User: What is the target, and where does the binder sit on it?

Model: The target is arsenate reductase from Electrothrix. The site combines short helical stretches, neighbouring loops and the edge of a strand, and offers both nonpolar and positively charged side chains. The structures are computed, and every change in binding is judged from those models, with no laboratory measurement.

User: Here is the target: MATPVNDMIKKYSVLFVCIHNSARSQMAEGFLREIAGDYFTAASAGLEAGCLNPLVTRAMGEIGLDISAQSTDDIKSVIQRGDRFDYVITVCDAVNAQRCPIVPGTMQKLHWGFQDPAALSGDEEERMEQVRVIREQIREQVCAFIQSYGVPVAQ

The starting minibinder, with three helices, is our first reference: MKELLEELRELLVKWAEKRGKDEEYVNEMYEDFKEAIESIEDEEEAEEYINMYKEWFKEFISQ

Here is the predicted structure of the unmutated complex.
């Protein structure tokens, strides 16, 4: 079900970027879409399109968000299509001098550093606990971003 | 470094012409690439990034 009026409503477009597009950028995309999809369009991409991390899908599912159908994308394809965004938000771990892909032609660039779920150590439940911490950090950052535009956040 | 950036700009121009994009679009894209590349302290890493993008645009032009 689509209405022509919704196609005419101007939303801010946001691209979340990390290296593999398998975890952090996928979570950020899911949160922005769920919390403020009426005000933002959300997408994500990586330097290479990876596979959605199963621990991440599980962690999001635990709080009622099913991201299992979210696709992965790569920056090369984004540039080739000529896609433009109001915001490009890199979610790579900047503290370790990890460099995120360059996305040209973007109005504003932001960086939100988060630990990489793919680099966690421990058994599955130890890694899941760490993923949940990262998930909440990302959710909080996305909520703060939304609120900075005066958009109400339904938790 | 300067030579590689100029080569990238030439590829951007060719790619943009093929897609009907104007000079302002190219300039915006080039300045974004240049700014990001120049922020990379390791010259070898910066050159790797430039060369990667050059190969992408060569491919885009050939399609």
């Amino acid at each position: 079900m689509a209405t022509p009026v919704n196609d005419m409503i101007k939303k801010y477009s946001v691209l979340f970027v990390c290296i593999h597009n398998s975890a952090r950028s996928q979570m950020a995309e899911g949160f922005l879409r769920e919390i403020a999809g009426d005000y933002f369009t959300a997408a994500s991409a990586g330097l290479e399109a990876g596979c959605l991390n199963p621990l991440v899908t599980r962690a999001m599912g635990e709080i009622g968000l099913d991201i299992s159908a979210q696709s992965t994308d790569d920056i090369k394809s984004v540039i080739q299509r000529g896609d433009r965004f109001d915001y490009v938000i890199t979610v790579c771990d900047a503290v370790n001098a990890q460099r995120c892909p360059i996305v040209p032609g973007t109005m504003q660039k932001l960086h939100w550093g988060f630990q990489d779920p793919a680099a966690l150590s421990g058994d599955e439940e130890e890694r899941m606990e760490q993923v949940r911490v990262i998930r909440e950090q990302i959710r909080e950052q996305v909520c703060a971003f939304i609120q900075s535009y005066g958009v109400p956040v339904a938790q | 470094m300067k030579e590689l950036l100029e080569e990238l700009r030439e590829l951007l121009v060719k790619w943009a012409e093929k897609r009907g994009k104007d000079e302002e679009y190219v300039n915006e894209m080039y300045e974004d690439f240049k700014e990001a590349i120049e922020s990379i302290e390791d010259e070898e890493e910066a050159e790797e990034y430039i060369n990667m993008y050059k190969e992408w645009f060569k491919e885009f032009i050939s399609q």

What does the replacement Q63Y do? Q63, at the binder's tip, hydrogen-bonds to target Q80.

Model: Predicted binding is reduced. Y63 only grazes Q80, although binder F60 picks up target I79. The bulky ring probably cannot reproduce the amide's hydrogen bond. We keep Q63.

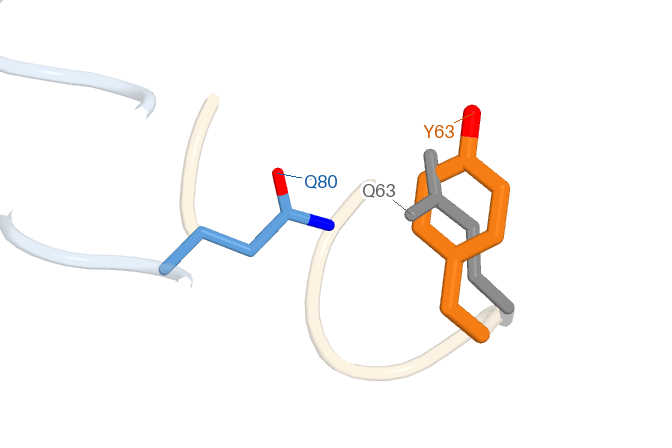
Q63Y beside target Q80, with the old side chain gray, the new one orange and target residues blue. Dashes in these pictures mark polar contacts in a single prediction; a bond that most other predictions lack is treated as absent in the text.

User: What about E45I? In binder helix 3, E45 lies against target R99 and forms a salt bridge with it.

Model: This mutant is predicted to boost binding and becomes the reference. I45 only brushes target Q98 and R99, while binder E48 takes up the salt bridge to R99. Position 45 may not need a charge when a neighbour can supply it.

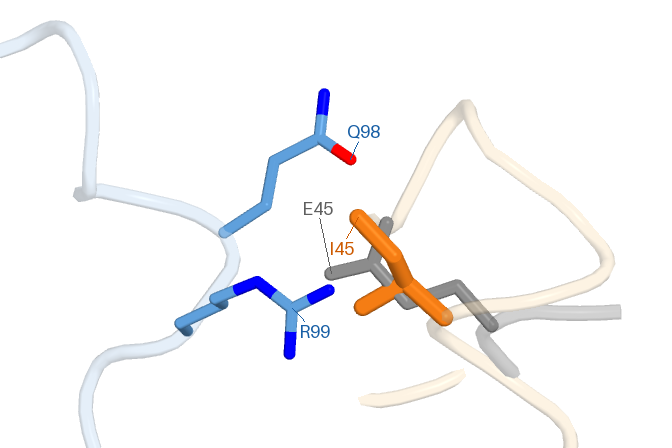
E45I with target Q98 and R99.

User: And W15F? W15, in binder helix 1, makes faint contact with target I79 and Q80.

Model: Predicted binding is about unchanged, so the reference stays. F15 touches the same residues just as lightly, suggesting that either ring serves at this margin.

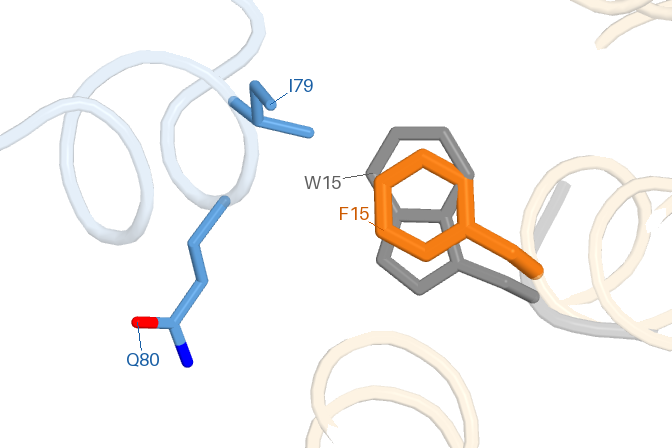
W15F with target I79 and Q80.

User: How does D32R+F33K+Y53M fare? In binder helix 2, D32 rests on target P104, hydrogen-bonds to the G105 and T106 backbone and pairs with K109, while F33 covers I102 and P104. Y53, in helix 3, meets target I79 and I102 and bonds to the I102 backbone.

Model: Predicted binding is greatly reduced, and the mutant is dropped. It has no reliable placement on the target. Arginine facing K109 and lysine on a nonpolar patch are plausible causes, but the three replacements cannot be separated.

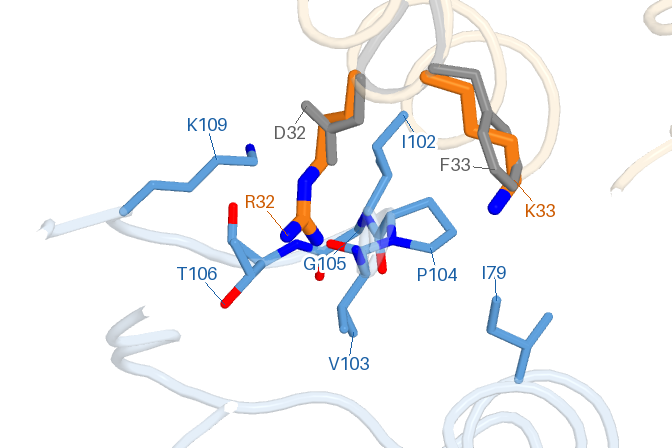
D32R and F33K overlaid on the earlier design's pose, near target I102, P104, G105 and K109.

User: What about F33Y alone, where the binder's ring covers target I102 and P104?

Model: It is expected to reduce affinity, so F33 stays. Y33 keeps both partners, and the contacts do not explain the loss. Perhaps a hydroxyl is costly in these nonpolar surroundings.

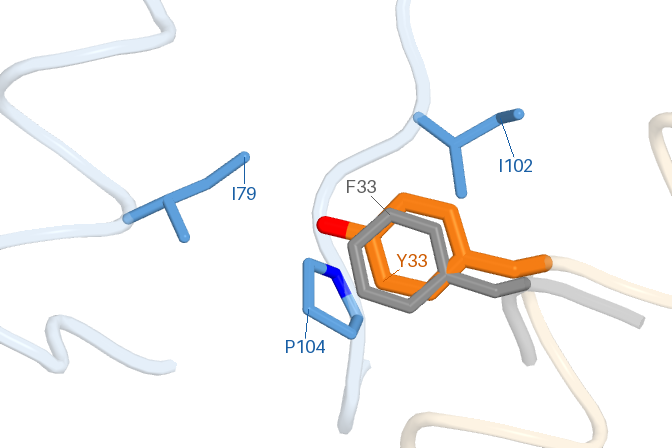
F33Y with target I79, I102 and P104.

User: What happens with E28R? E28, in binder helix 2, forms a salt bridge with target R84.

Model: Predicted binding is essentially unchanged, and we keep E28. R28 puts a positive charge near R84 with no clear penalty, so this bridge seems to contribute little here.

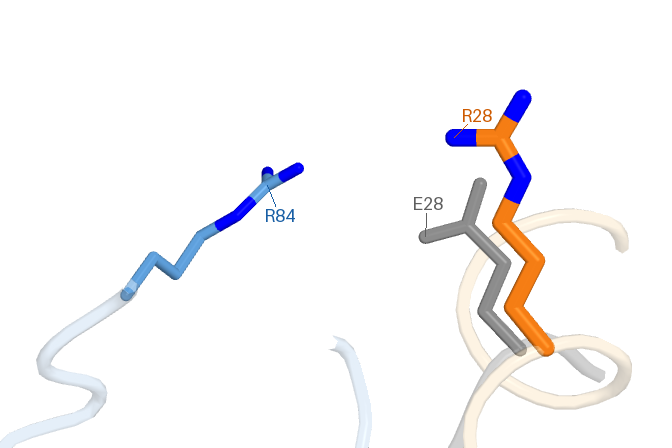
E28R beside target R84.

User: And W56M? W56, in binder helix 3, nestles against target L47, I75, K76 and I79.

Model: The replacement is predicted to diminish binding and is set aside. M56 holds only K76, although binder Y49 adds contact with target I102 and a bond to the C100 backbone. A slim methionine probably cannot cover the nonpolar surface that the broad indole spans.

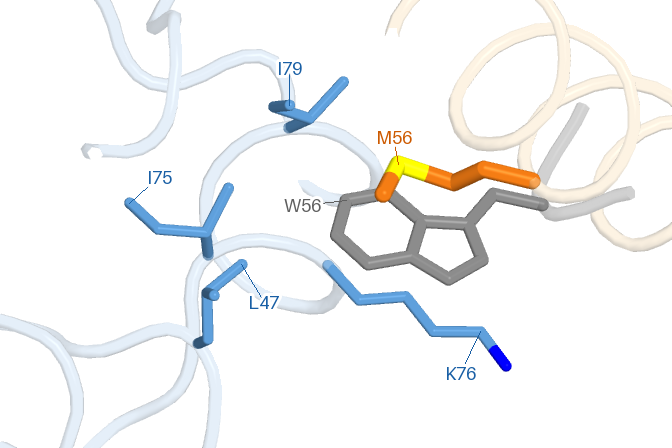
W56M with target L47, I75, K76 and I79.

User: What about I45N+Y53F+W56Q, all in binder helix 3? I45 skims target Q98 and R99, Y53 meets I79 and I102 and bonds to the I102 backbone, and W56 covers the patch around I75.

Model: A large reduction in affinity is expected, so the reference stands. No dependable pose emerges. Losing the indole is a likely contributor, given W56M, but removing the Y53 hydroxyl or making position 45 polar could also matter.

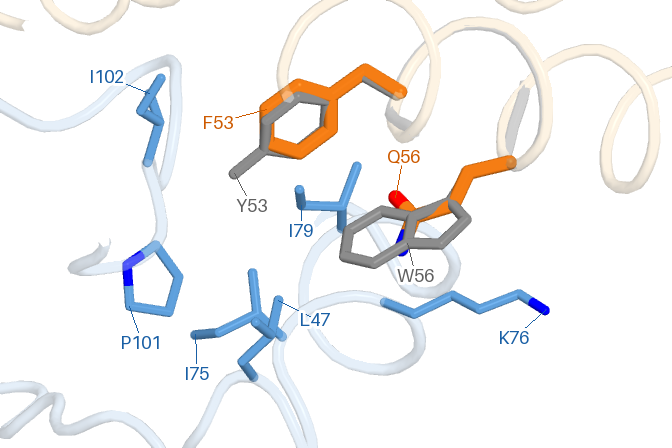
W56Q and Y53F overlaid on the earlier design's pose, near target L47, I75, I79 and I102.

User: What does Y49F do? Y49, in binder helix 3, leans on target R99 and hydrogen-bonds to its backbone.

Model: It leaves predicted binding about unchanged and is not adopted. F49 still leans on R99 without the hydrogen bond, so the hydroxyl appears dispensable.

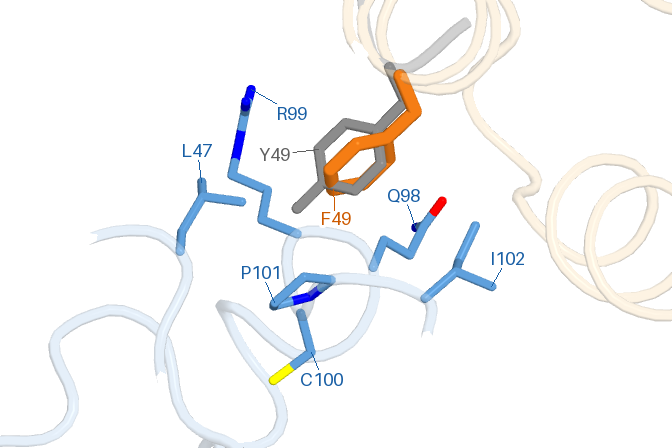
Y49F with target Q98, R99 and I102.

User: And Y49H, replacing that same tyrosine against target R99?

Model: Predicted binding is improved, making this mutant the reference. H49 bonds to the target's Q98 backbone and touches R99 and I102, and binder I37 also reaches I102. A smaller polar side chain may sit more comfortably beside this stretch of backbone.

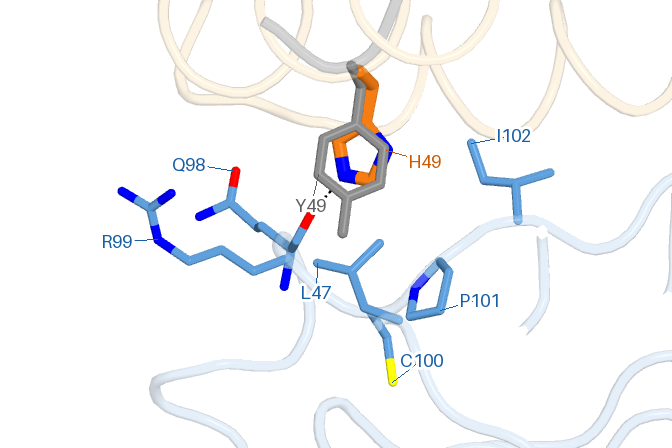
Y49H with target Q98, R99 and I102.

User: How about E28D+I40F+I45L? Binder E28 pairs with target R84. I40, in the loop before helix 3, rests on target Q98, and I45 now lies against Q98 and R99.

Model: Together they are predicted to diminish binding, and none is kept. D28 has no lasting partner, while F40 and L45 touch only Q98. The binder also loses its D32 bridge to K109, its I37 contact with I102 and its E41 backbone bond to Q98. The fit may shift along the whole loop, but no single replacement can be blamed.

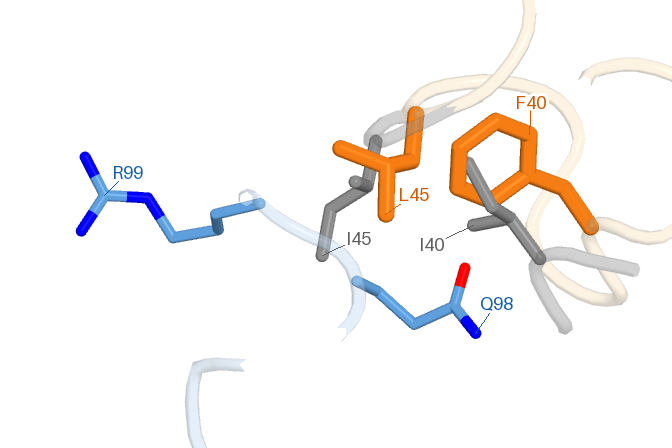
I45L and I40F with target Q98 and R99.

User: What about W56E, at the binder tryptophan covering target L47, I75, K76 and I79?

Model: Predicted binding is sharply reduced, so W56 remains. The model cannot place this mutant with any certainty. Although K76 is positive, the rest of the patch is nonpolar, and burying a carboxylate there is probably costly.

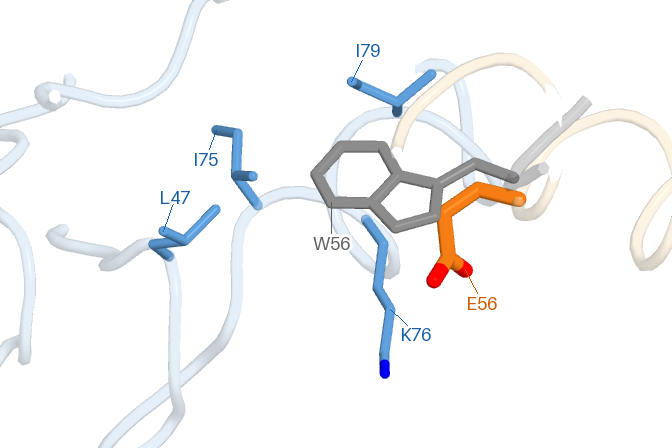
W56E with target L47, I75, K76 and I79.

User: And W56M on that same patch, now that the reference carries H49?

Model: It is again expected to reduce affinity and is not kept. M56 touches only target K76. Methionine does less harm than glutamate, which suggests that both nonpolar character and size count.

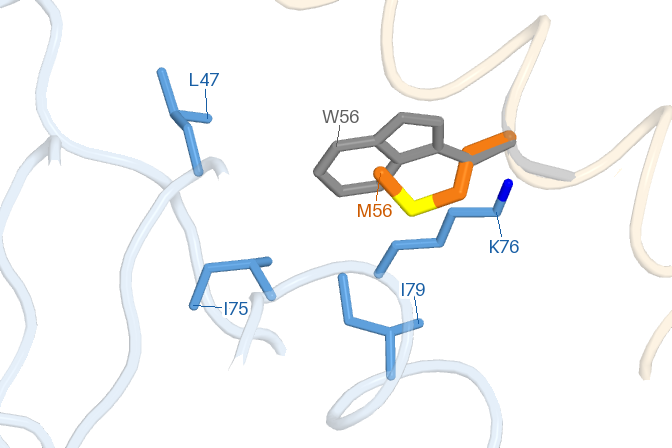
W56M with target L47, I75, K76 and I79.

User: What does F57L do? F57, in binder helix 3, sits against target I79.

Model: Predicted binding is roughly unchanged, and the reference holds. L57 has no consistent target contact, and binder F33 loses P104. However, binder W15 settles against I79 and Q80, and Y53 against I79, so neighbours seem to compensate.

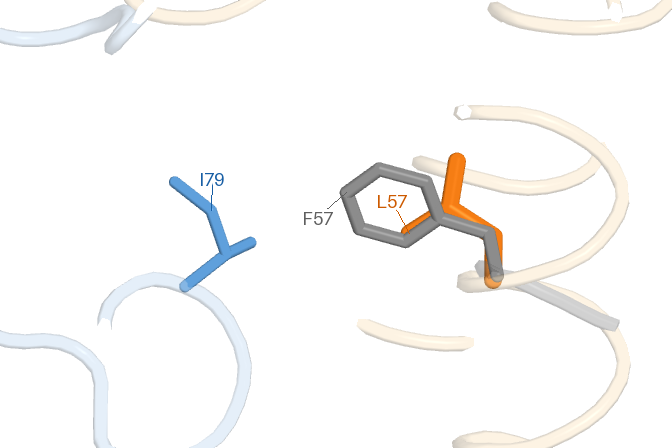
F57L beside target I79.

User: And E48R? E48, in binder helix 3, forms the salt bridge to target R99.

Model: Here predicted binding is reduced, and E48 stays. R48 brings like charges together. Binder F60 gains I79, but I37 loses I102, and both I45 and the D42 backbone lose Q98. Repulsion probably loosens this end of the interface, so charge seems to matter more here than at position 28.

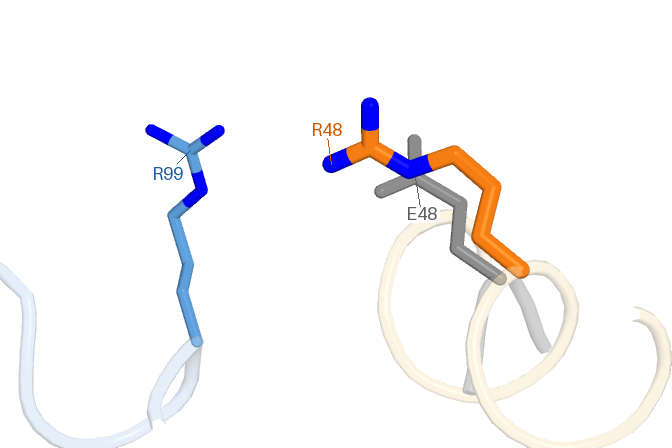
E48R beside target R99.

User: What about H49Q? Binder H49 bonds to the target's Q98 backbone and touches R99 and I102.

Model: Expected affinity is about unchanged, and we retain H49. Q49 keeps only the R99 contact, so histidine's extra contacts do not by themselves explain its edge over tyrosine. Modest size and polarity, which glutamine shares, may be what counts.

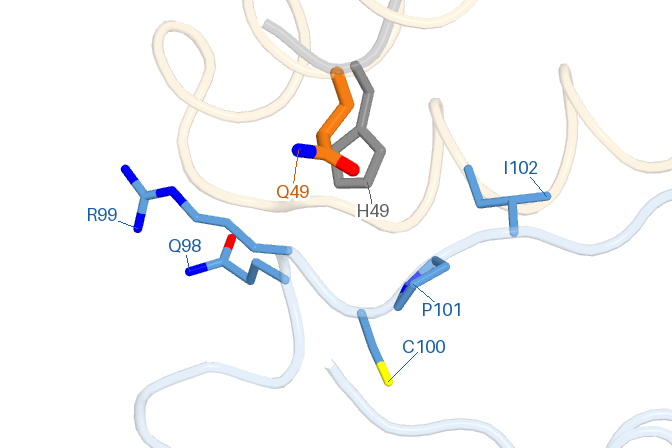
H49Q with target Q98, R99 and I102.

User: How does I40L+Y53K+W56G fare? Binder I40 rests on target Q98, Y53 touches I102 and bonds to its backbone, and W56 covers the patch around I75.

Model: The combination is predicted to diminish binding severely and is discarded. No trustworthy pose is found. Glycine removes the indole and tends to destabilize helices, while lysine puts a charge beside I102. Either could contribute, and the role of I40L is unresolved.

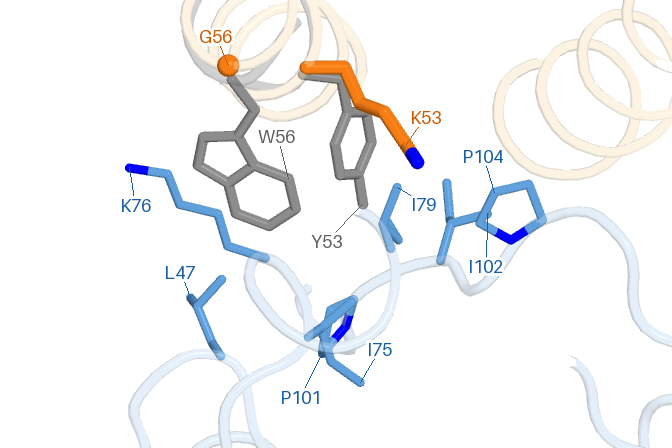
W56G and Y53K overlaid on the earlier design's pose, near target L47, I75, I79 and I102.

User: What about W15F+K21Y+F57L? Binder W15 grazes target I79, and F57 sits against it. K21, in the loop after helix 1, has no regular target partner.

Model: This mutant is expected to enhance affinity and becomes the reference. F15 still grazes I79, Y21 brushes target G82, and L57 has no stable contact. Binder E28 now lies against target T106 and hydrogen-bonds to its side chain and backbone. Meanwhile F33 loses P104, I37 loses I102, and Y53 loses its bond to the I102 backbone.

W15F and F57L each left predicted binding about unchanged alone, but K21Y is never tested singly, so the credit cannot be assigned. The three may together reseat helix 2 against the target loop.

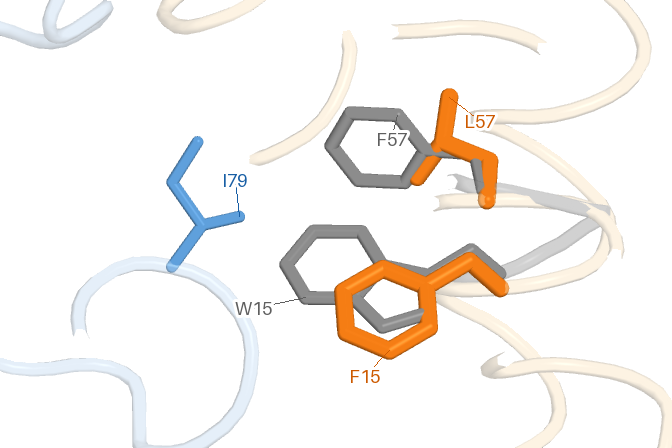
W15F and F57L near target I79.

User: And A36V+I40T+D42E? A36, in binder helix 2, touches target I102. In the following loop, I40 rests on target Q98 and D42 makes a backbone hydrogen bond with it.

Model: Predicted binding is greatly reduced, so the reference is kept. V36 still touches I102, but T40 scarcely reaches Q98, E42 has no persistent contact, and binder E28 loses its hold on T106. Crowding by valine or a reshaped loop could shift the binder, though these replacements are not isolated.

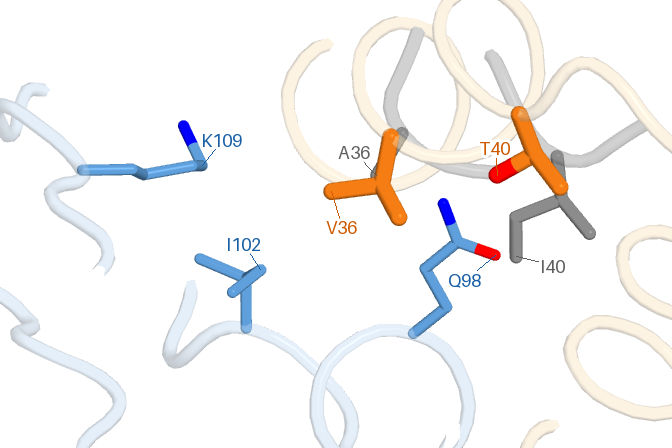
A36V and I40T with target Q98, I102 and K109.

User: Which design is best overall?

Model: It is the starting binder with W15F+K21Y+E45I+Y49H+F57L. Its predicted binding is greatly improved over the start, and its interface is modelled with confidence.

Its sequence is: MKELLEELRELLVKFAEKRGYDEEYVNEMYEDFKEAIESIEDEEIAEEHINMYKEWLKEFISQ

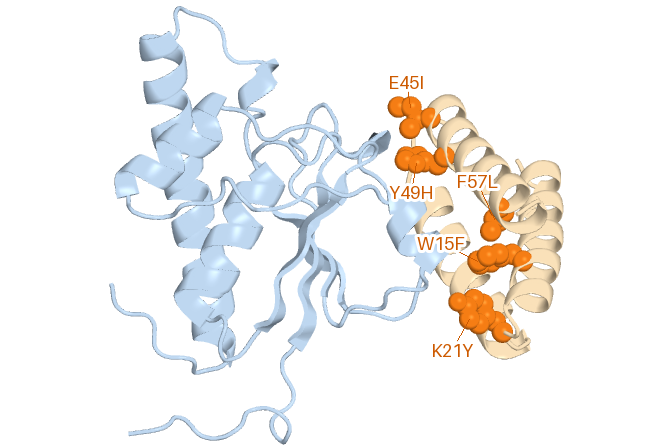
The final complex, with the target pale blue, the binder pale orange and side chains that differ from the start as orange spheres.

User: What does this target want from a binder?

Model: The predictions favor a broad nonpolar ring on target L47, I75, K76 and I79. Binder W56 supplies it, and every mutant lacking it has reduced predicted binding. Around target I102 and P104, they favor phenylalanine over tyrosine at binder position 33. A36 and Y53 also cover this patch, and D32 pairs with target K109, though these three are changed only in combinations.

Near target Q98 and R99, the predictions favor isoleucine over glutamate at binder position 45, an acid at 48, and histidine or glutamine at 49. At the rim, they favor Q63 bonding to target Q80. Binder positions 15 and 57 tolerate smaller nonpolar side chains. E28 tolerates charge reversal in an earlier reference, but bonds to target T106 in the best design.

The changes to avoid, according to the predictions, are shrinking or charging position 56, placing a positive charge opposite R99, and putting tyrosine at 33 or 63. Changes to the binder loop around I40 and D42 also call for caution, since every combination that includes one has reduced predicted binding.